A cysteine marks this site: it begins the cysteine-serine-histidine-cysteine motif of the target, a glutaredoxin from Atlauavirus. The binder is an antibody Fv.

Target sequence: MYTLYSKLNCSHCKAIENVFDLKNIPYTKKTLGLDFTKVEFMEQFGRTTFPRVVSNEGVVLGGASETVKILKEQGIL

Starting design: VH: QVQLVQSGAEVKKPGASVKVSCKVSGYTLSDYFIHWVRQAPGKGLEWMGGFFEFYEGPIYAQKFQGRVTMTEDTSTDTAYMELSSLRSEDTAVYYCATFVGDDDSDDEDAPWGQGTLVTVSS VL: QSVVTQPPSVSAAPGQKVTISCSGSSSDMELLLISWYQQLPGTAPKLLIYDNTKRLSGIPDRFSGSKSGTSATLGITGLQTGDEADYYCGTLDIIEDAHVFGGGTKLTVL

Predicted starting complex, target first:
Amino acid sequence: MYTLYSKLNCSHCKAIENVFDLKNIPYTKKTLGLDFTKVEFMEQFGRTTFPRVVSNEGVVLGGASETVKILKEQGIL
Amino acid sequence: QVQLVQSGAEVKKPGASVKVSCKVSGYTLSDYFIHWVRQAPGKGLEWMGGFFEFYEGPIYAQKFQGRVTMTEDTSTDTAYMELSSLRSEDTAVYYCATFVGDDDSDDEDAPWGQGTLVTVSS
Amino acid sequence: QSVVTQPPSVSAAPGQKVTISCSGSSSDMELLLISWYQQLPGTAPKLLIYDNTKRLSGIPDRFSGSKSGTSATLGITGLQTGDEADYYCGTLDIIEDAHVFGGGTKLTVL
Repeated sequence: MYTLYSKLNCSHCKAIENVFDLKNIPYTKKTLGLDFTKVEFMEQFGRTTFPRVVSNEGVVLGGASETVKILKEQGIL
Repeated sequence: QVQLVQSGAEVKKPGASVKVSCKVSGYTLSDYFIHWVRQAPGKGLEWMGGFFEFYEGPIYAQKFQGRVTMTEDTSTDTAYMELSSLRSEDTAVYYCATFVGDDDSDDEDAPWGQGTLVTVSS
Repeated sequence: QSVVTQPPSVSAAPGQKVTISCSGSSSDMELLLISWYQQLPGTAPKLLIYDNTKRLSGIPDRFSGSKSGTSATLGITGLQTGDEADYYCGTLDIIEDAHVFGGGTKLTVL
């Protein structure tokens, strides 16, 4: 089960969410301004961009591109 | 109701540069991710580059890397695309555009500018 | 690296139905979100369909989108002479961080 840290108006966020939905990969979506603040995001991830995908073990996979590559290597995609 | 209004047509000689403007109205530029797409006469759409939320600067299509610069001026809500070392094959209509159904825009159809014809002739 | 392909032209009579395909050569096409654009003669492209199947507000329901495997389809029913235009599919290639368009399909209403 993954956690997707997202924001509105984010094409890569929408793309990775679609991948998770299509492949029935369980995830929780958190949205900037609803579920967390920009300060909280920066404290957790540093100066970086959206999205961020985190495993249930707390491992940061990265953004959409990195997440897709990792999931392909694992045979999940 | 976001509108993208572009600067007028330009005629350039080979080797020159052109800078096309795209004024955002109805919303502020910082709320949008402006991309540039060109269309040579009788040809299809070709993405040149643009801004993504996941990067702090523009990303350029490989074909234009080194010749294109995309900038924004938030004080005037205007985006710019500058293409240098112009060739005759750069003759095209240049569009500024937005992509994706932006659910935050409420009314949004992902608008495109009206296009700017750039003619490169010797 | 995703490359999408469209037929160069399609035609049908007024009142008929037409479909326009957008096909990828890679299994990654299955995972992409496809948009469809209409470009009337002398005008800028206009978004019709996004996220494979979602019709933009104000677009008549005789325009529809679907996607299966590595192919996406724009369907147009009840053809009108005003539908004569070029139609493009487009997508975000999240691996290459690039927007990609098909070559376009010219629709002629005869």

Every structure and outcome here is computed by a model that predicts and rates interfaces, and none is measured. Binder residues carry H: for the heavy chain or L: for the light chain, and target residues have no prefix. Numbering runs sequentially along each chain, without an antibody scheme. Each candidate is made from, and compared with, the baseline, the best design so far.

What does H:D31N+H:E53N+H:G101E+L:E30F do to a starting design that the model cannot place reliably on the target? It is predicted to be damaging, and the start remains the baseline. The candidate's placement is also uncertain, so no contacts explain the result.

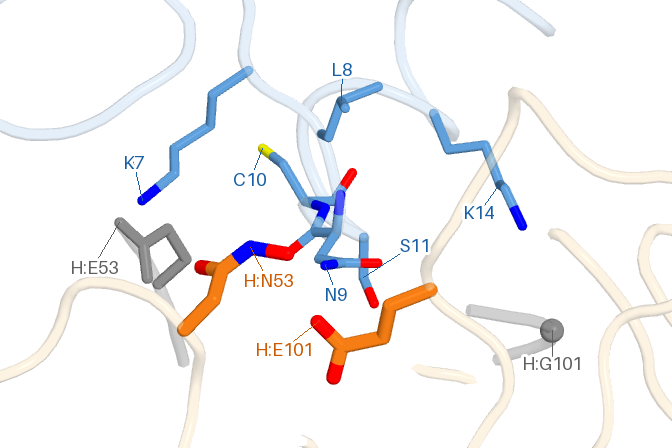
H:E53N and H:G101E near K7, N9, C10 and K14, with old side chains gray, new ones orange and target residues blue. The close-ups each come from a single predicted structure, whose polar contacts are dashed; only those that persist from model to model count as bonds in the text.

How does H:E56D+H:V100T+L:L31Y fare, again with no dependable contacts to start from? It outperforms the start in silico and becomes the baseline. In CDR-L1, L:Y31 lies against V19 and L77 and makes a backbone hydrogen bond to N18. H:T100 only grazes S11, and H:D56 has no consistent partner. The tyrosine may help by covering nonpolar surface, though its effect is not isolated.

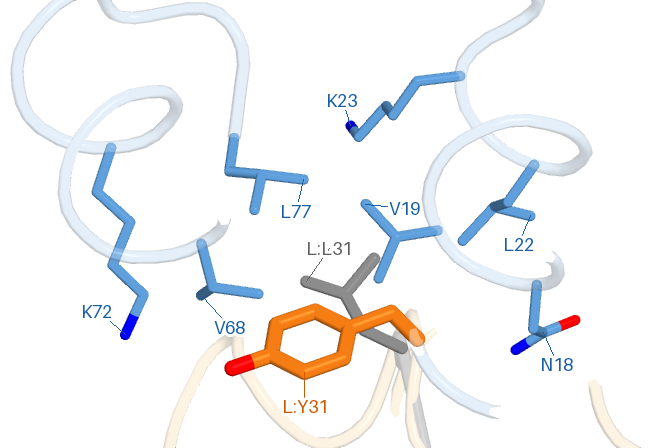
L:L31Y among N18, V19, L22, K23 and L77.

L:E30 rests on L22 and forms a salt bridge with K23. What follows from L:E30R? The candidate is far less likely to bind, by the model, and is dropped. The antibody no longer has a reliable position, plausibly because arginine brings positive charge up against K23.

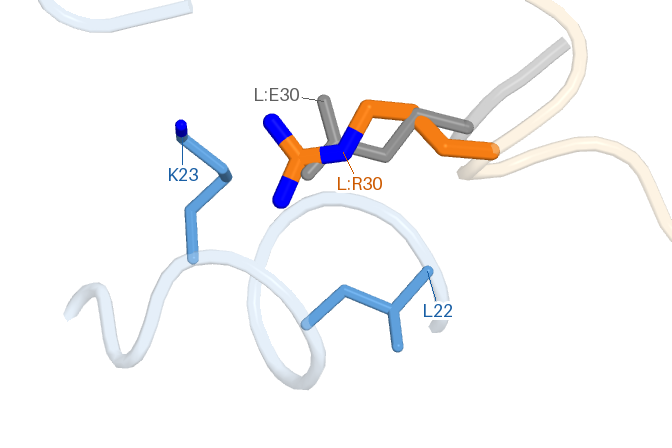
L:E30R beside L22 and K23.

What about H:F33N+H:E53D+H:G101V+L:I95F? Beforehand, H:F33 has no regular contact, H:E53 touches C10 and hydrogen-bonds to S11, H:G101 pairs backbones with C10, and L:I95 meets V68 and K69. The set is predicted to be highly advantageous and is carried forward.

H:D53 now lies against K7 and C10, forms a salt bridge with K7 and pairs backbones with F50, as does its neighbour H:F54. H:V101 makes a backbone hydrogen bond to K14, L:F95 covers V68 and K72, and H:N33 brushes N9. The salt bridge from L:E30 to K23 is lost. The shorter acid may seat CDR-H2 better, but the credit belongs to the whole set.

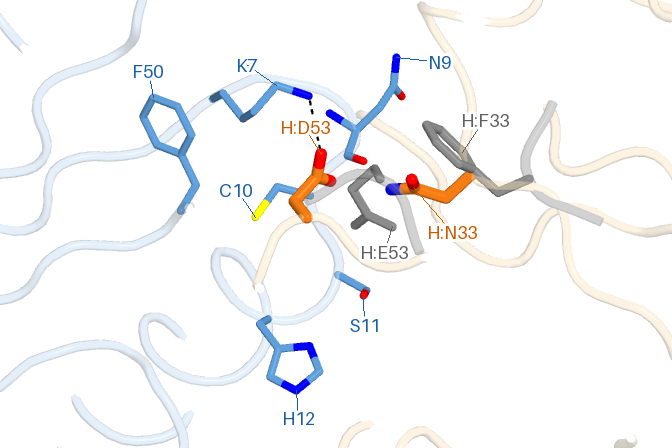
H:E53D and H:F33N with K7, N9, C10, S11 and F50.

H:F52 sits against H12. How does H:F52D compare? It is superior by the score and becomes the baseline. The aspartate keeps the H12 contact. Elsewhere, H:N33 gains a hydrogen bond to the N9 backbone, H:Y55 reaches K38 and H:T100 meets C10, while H:F54 gives up H12 and its backbone bonds to T49 and F50. A small polar group probably suits the histidine and lets the surrounding loops settle differently.

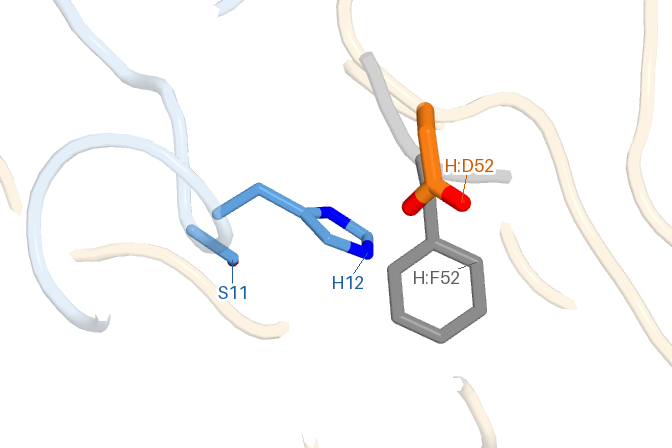
H:F52D next to S11 and H12.

What happens with H:D53E+H:D102K+L:F95Y? In the baseline, H:D53 engages K7, C10 and F50, H:D102 skims L8 and N9, and L:F95 covers V68, K72 and L77. The combination is predicted to destabilize the complex greatly and is discarded.

H:E53 lies against T49 and F50, without the K7 salt bridge or the F50 backbone bond. H:K102 touches N9, and L:Y95 trades L77 for K69 and a backbone bond to S65. Glutamate's extra methylene may spoil the fit beside K7, although the other substitutions could contribute.

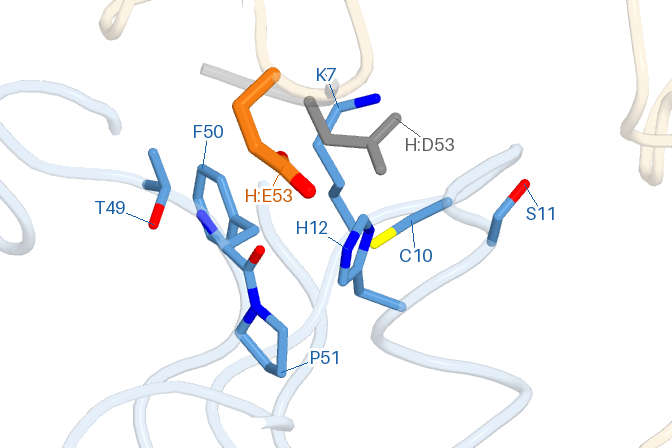
H:D53E with K7, C10, T49 and F50.

How does H:D52F+H:Y55G+H:T100V+H:D102N perform? H:D52 contacts H12, while H:Y55 nestles among K38, F41, M42, R47 and F50, with a backbone bond to R47. H:T100 meets N9 and C10 and hydrogen-bonds to S11, and H:D102 skims L8 and N9. The candidate underperforms badly in silico, so the baseline stands.

H:G55 retains none of the tyrosine's contacts, and H:V100 stays in place but has no hydroxyl for S11. H:F52 still meets H12, and H:N102 remains peripheral. The lost ring and hydroxyl are likely costs, as is undoing the earlier gain at H:52.

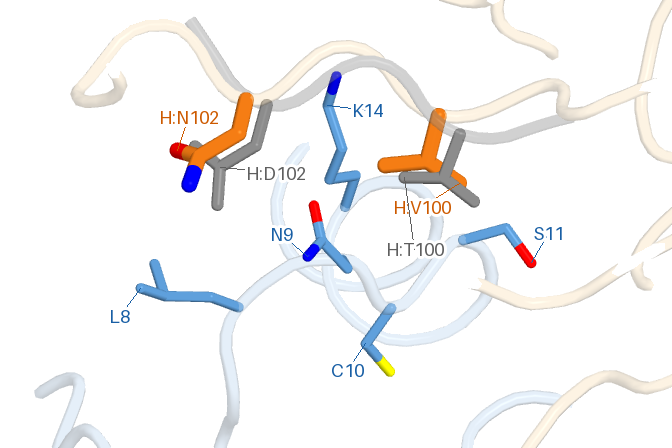
H:T100V and H:D102N along L8, N9, C10 and S11.

And H:D52F+H:Y55G+H:T100V, which alters the same contacts around H12, F50 and S11 but leaves H:D102 alone? It is far inferior to the baseline by the score and is rejected. H:G55 only grazes T49, and H:V100 touches N9 and S11 without a hydrogen bond. The large loss therefore does not require H:D102N, but it cannot be apportioned among these three.

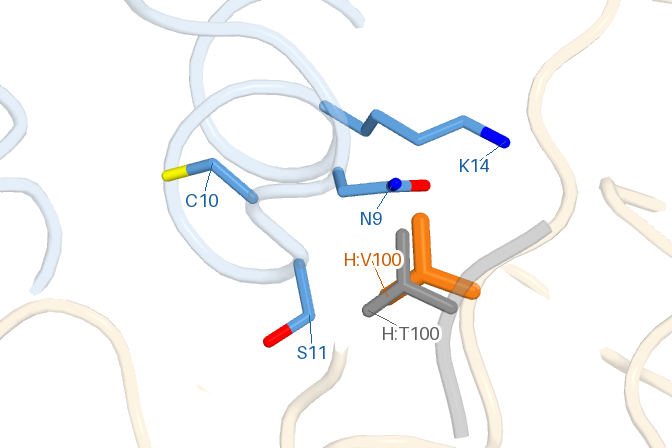
H:T100V near N9, C10, S11 and K14.

H:D56 lightly brushes R47, T48 and T49. Does H:D56E matter? It is predicted to be tolerated, with about the same result, and the baseline keeps aspartate. Glutamate settles against T49 to no evident benefit, suggesting that either acid suits this edge of the interface.

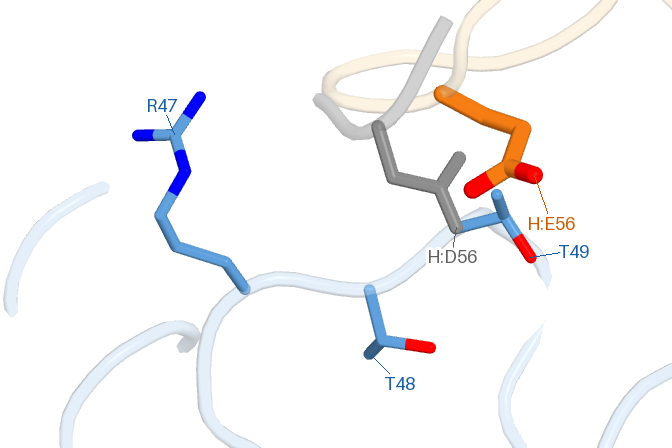
H:D56E beside R47, T48 and T49.

What comes of H:D102N+L:D28N+L:L33R? H:D102 is at the fringe of L8 and N9, L:D28 forms a salt bridge with K72, and L:L33 leans on K14 and N18. The model finds this candidate much less likely to bind, and it is set aside.

H:N102 touches N9, and L:N28 holds K72 by a hydrogen bond instead. L:R33 keeps leucine's partners and bonds to the S11 backbone, but the salt bridge between L:D51 and K14 disappears. Removing acids and adding a base probably makes a poor match for these lysines.

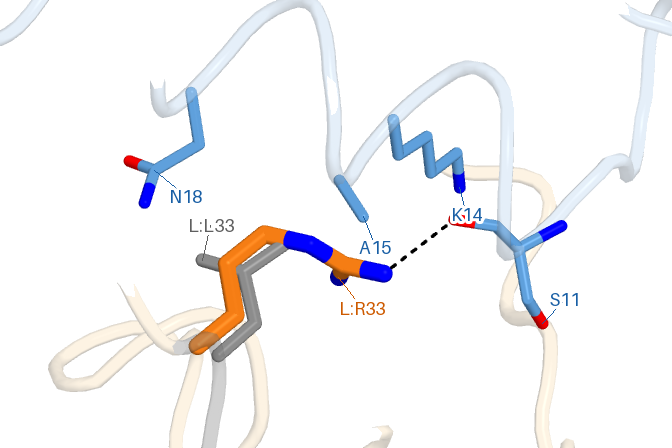
L:L33R with S11, K14, A15 and N18.

Where does H:D53E+H:Y55K+L:Y31L+L:F95R lead? H:D53 pairs with K7, H:Y55 fills the patch around F41, L:Y31 contacts N18, K23 and L77, and L:F95 covers V68, K72 and L77. The substitutions are predicted to be severely damaging and are not kept.

H:E53 retains only C10, H:K55 finds no lasting partner, and both light-chain positions let go of L77. L:R95 also puts positive charge close to K72. New salt bridges elsewhere, to R47 and K23, apparently cannot make up for these changes.

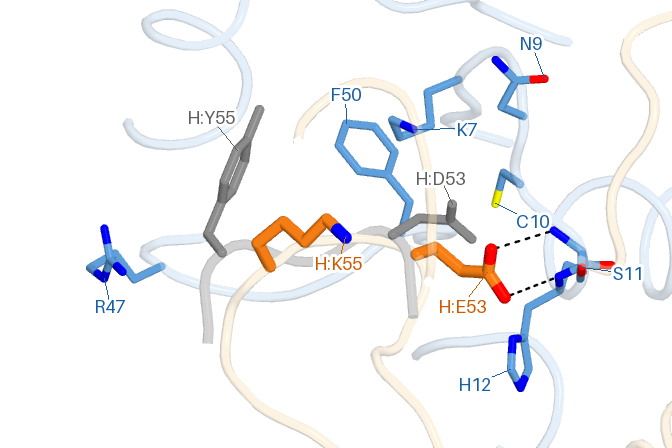
H:D53E and H:Y55K with K7, C10, R47 and F50.

How does the model judge H:F99Y+H:D102N+L:L92I? H:F99 has no stable contact, H:D102 skims L8 and N9, and L:L92 rests on S11 and H12. The candidate is inferior by the score, leaving the baseline unchanged. H:Y99 just reaches S11, H:N102 meets N9 and L:I92 keeps the same partners, while H:V101 loses its backbone bond to K14. A shift in CDR-H3 or isoleucine's different branching could be responsible.

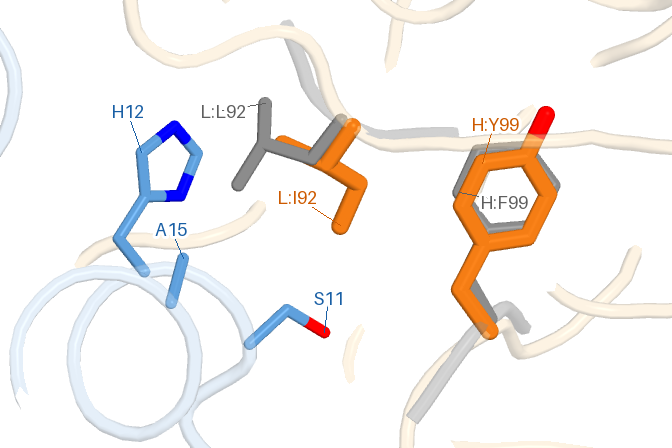
L:L92I and H:F99Y near S11, H12 and A15.

H:S105 and L:H99 make no persistent contact, and L:L32 hardly reaches N18. What is the effect of H:S105P+L:L32F+L:H99D? It performs about level with the baseline in silico and is not adopted. The new residues are as uninvolved as the old ones, which probably explains why such different chemistry matters so little.

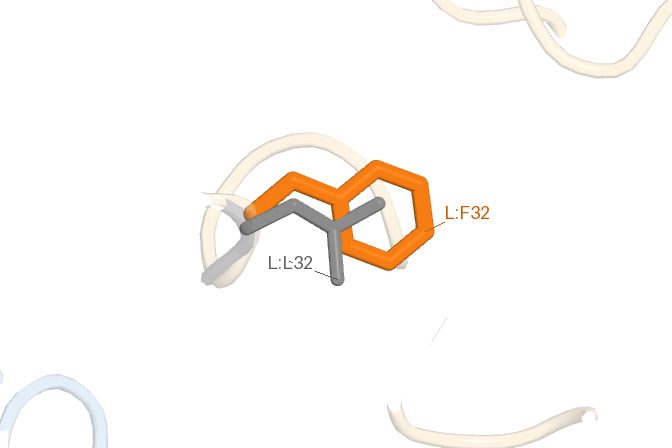
L:L32F, with no target residue close enough to be drawn.

What does H:D56N+L:L33A+L:L92N+L:F95L bring? H:D56 brushes the loop from R47 to T49, L:L33 contacts K14 and N18, L:L92 meets S11 and H12, and L:F95 covers V68, K72 and L77. The set is predicted to destabilize the complex strongly and is dropped.

H:N56 loses touch, L:A33 no longer reaches K14, L:N92 makes only glancing contacts, and L:L95 meets V68 and K69. Hydrogen bonds from other residues to S11, K14 and N18 also vanish. Thinner nonpolar packing across the light chain is a reasonable explanation.

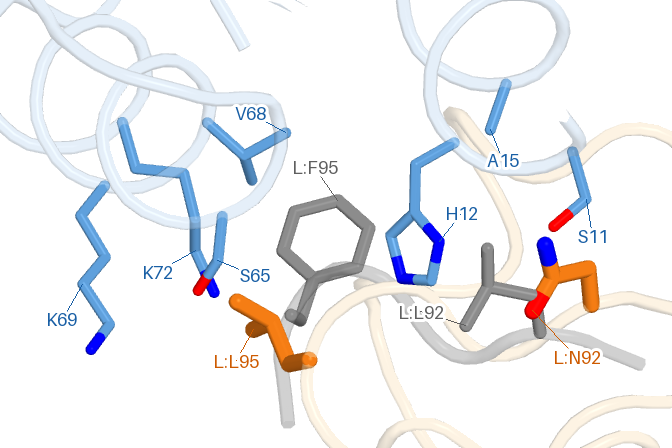
L:F95L and L:L92N with S11, H12, V68, K69 and K72.

What about L:L92M alone, at the CDR-L3 leucine resting on S11 and H12? It underperforms in silico, so leucine stays. Methionine touches the same residues, and L:I94 even gains I16 and A64, so the contacts do not explain the decline. Leucine's particular shape may simply fit better.

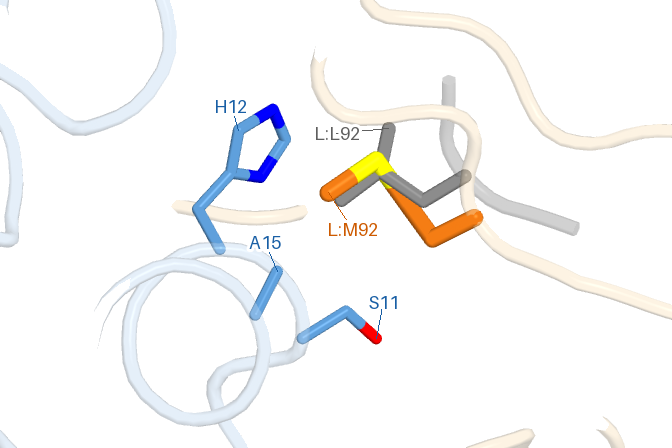
L:L92M beside S11, H12 and A15.

How does L:L32I+L:D51E+L:F95W turn out? L:L32 grazes N18, L:D51 forms a salt bridge with K14, and L:F95 spans V68, K72 and L77. By the model, binding is much less likely, and the baseline is retained. L:I32 and L:E51 preserve the earlier contacts, whereas L:W95 keeps V68 and gains a backbone bond to S65 but loses K72 and L77. The larger ring may fit poorly, though it is not tested alone.

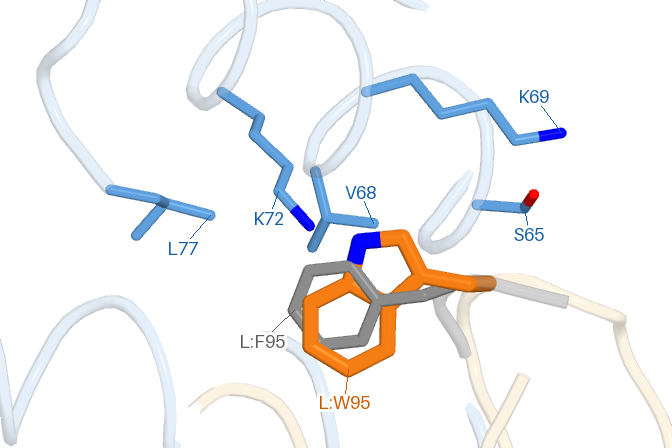
L:F95W among S65, V68, K72 and L77.

H:V101 makes a backbone hydrogen bond to K14. What does H:V101A change? It is predicted to be tolerated, with no clear difference, and valine is kept. Alanine makes the same bond, which suggests that the main chain does the work here.

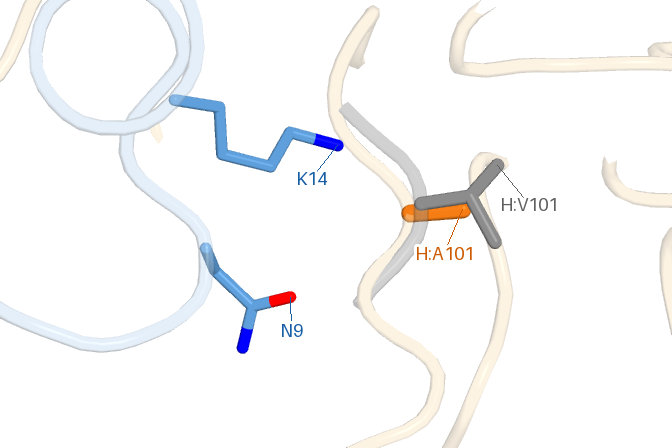
H:V101A near N9 and K14.

The best design overall is the baseline established by H:F52D, which is far more likely to bind than the start, by the model, and has a confidently predicted interface. It carries H:F33N+H:F52D+H:E53D+H:E56D+H:V100T+H:G101V+L:L31Y+L:I95F.

Final design: VH: QVQLVQSGAEVKKPGASVKVSCKVSGYTLSDYNIHWVRQAPGKGLEWMGGFDDFYDGPIYAQKFQGRVTMTEDTSTDTAYMELSSLRSEDTAVYYCATFTVDDDSDDEDAPWGQGTLVTVSS VL: QSVVTQPPSVSAAPGQKVTISCSGSSSDMEYLLISWYQQLPGTAPKLLIYDNTKRLSGIPDRFSGSKSGTSATLGITGLQTGDEADYYCGTLDIFEDAHVFGGGTKLTVL

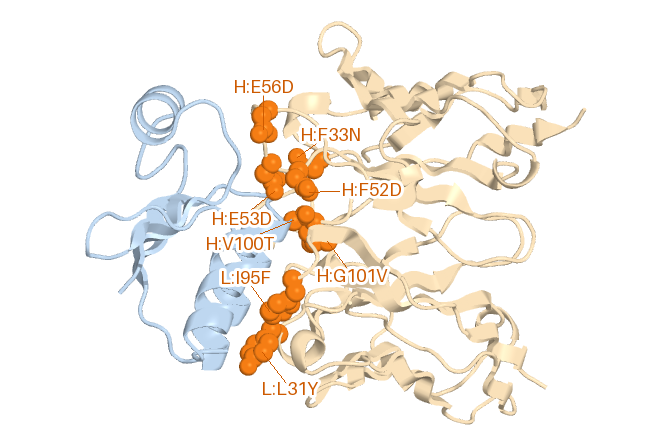
The whole final complex, with the target pale blue, the binder pale orange and side chains that differ from the start as orange spheres.

Around C10, the predictions favor small polar side chains: H:D52 against H12, H:D53 bridging to K7, H:T100 offering a hydroxyl to S11, and H:N33 bonding to the N9 backbone. On either side they favor aromatic rings, with H:Y55 on the patch formed by F41, M42 and F50, L:Y31 on K23 and L77, and L:F95 across V68, K72 and L77. Leucines at L:33 and L:92 cover the helix running from S11 past N18, while the acids L:D28 and L:D51 pair with K72 and K14. Among these preferences, only H:D52 and L:L92 are supported by single substitutions; the rest are inferred from combinations and contacts.

The predictions argue against adding positive charge near the target's lysines, stripping the ring from H:55, lengthening the acid at H:53, or replacing L:L92 and L:F95 even with similar residues. They leave room for either acid at H:56, valine or alanine at H:101, and variation at positions that scarcely meet the target.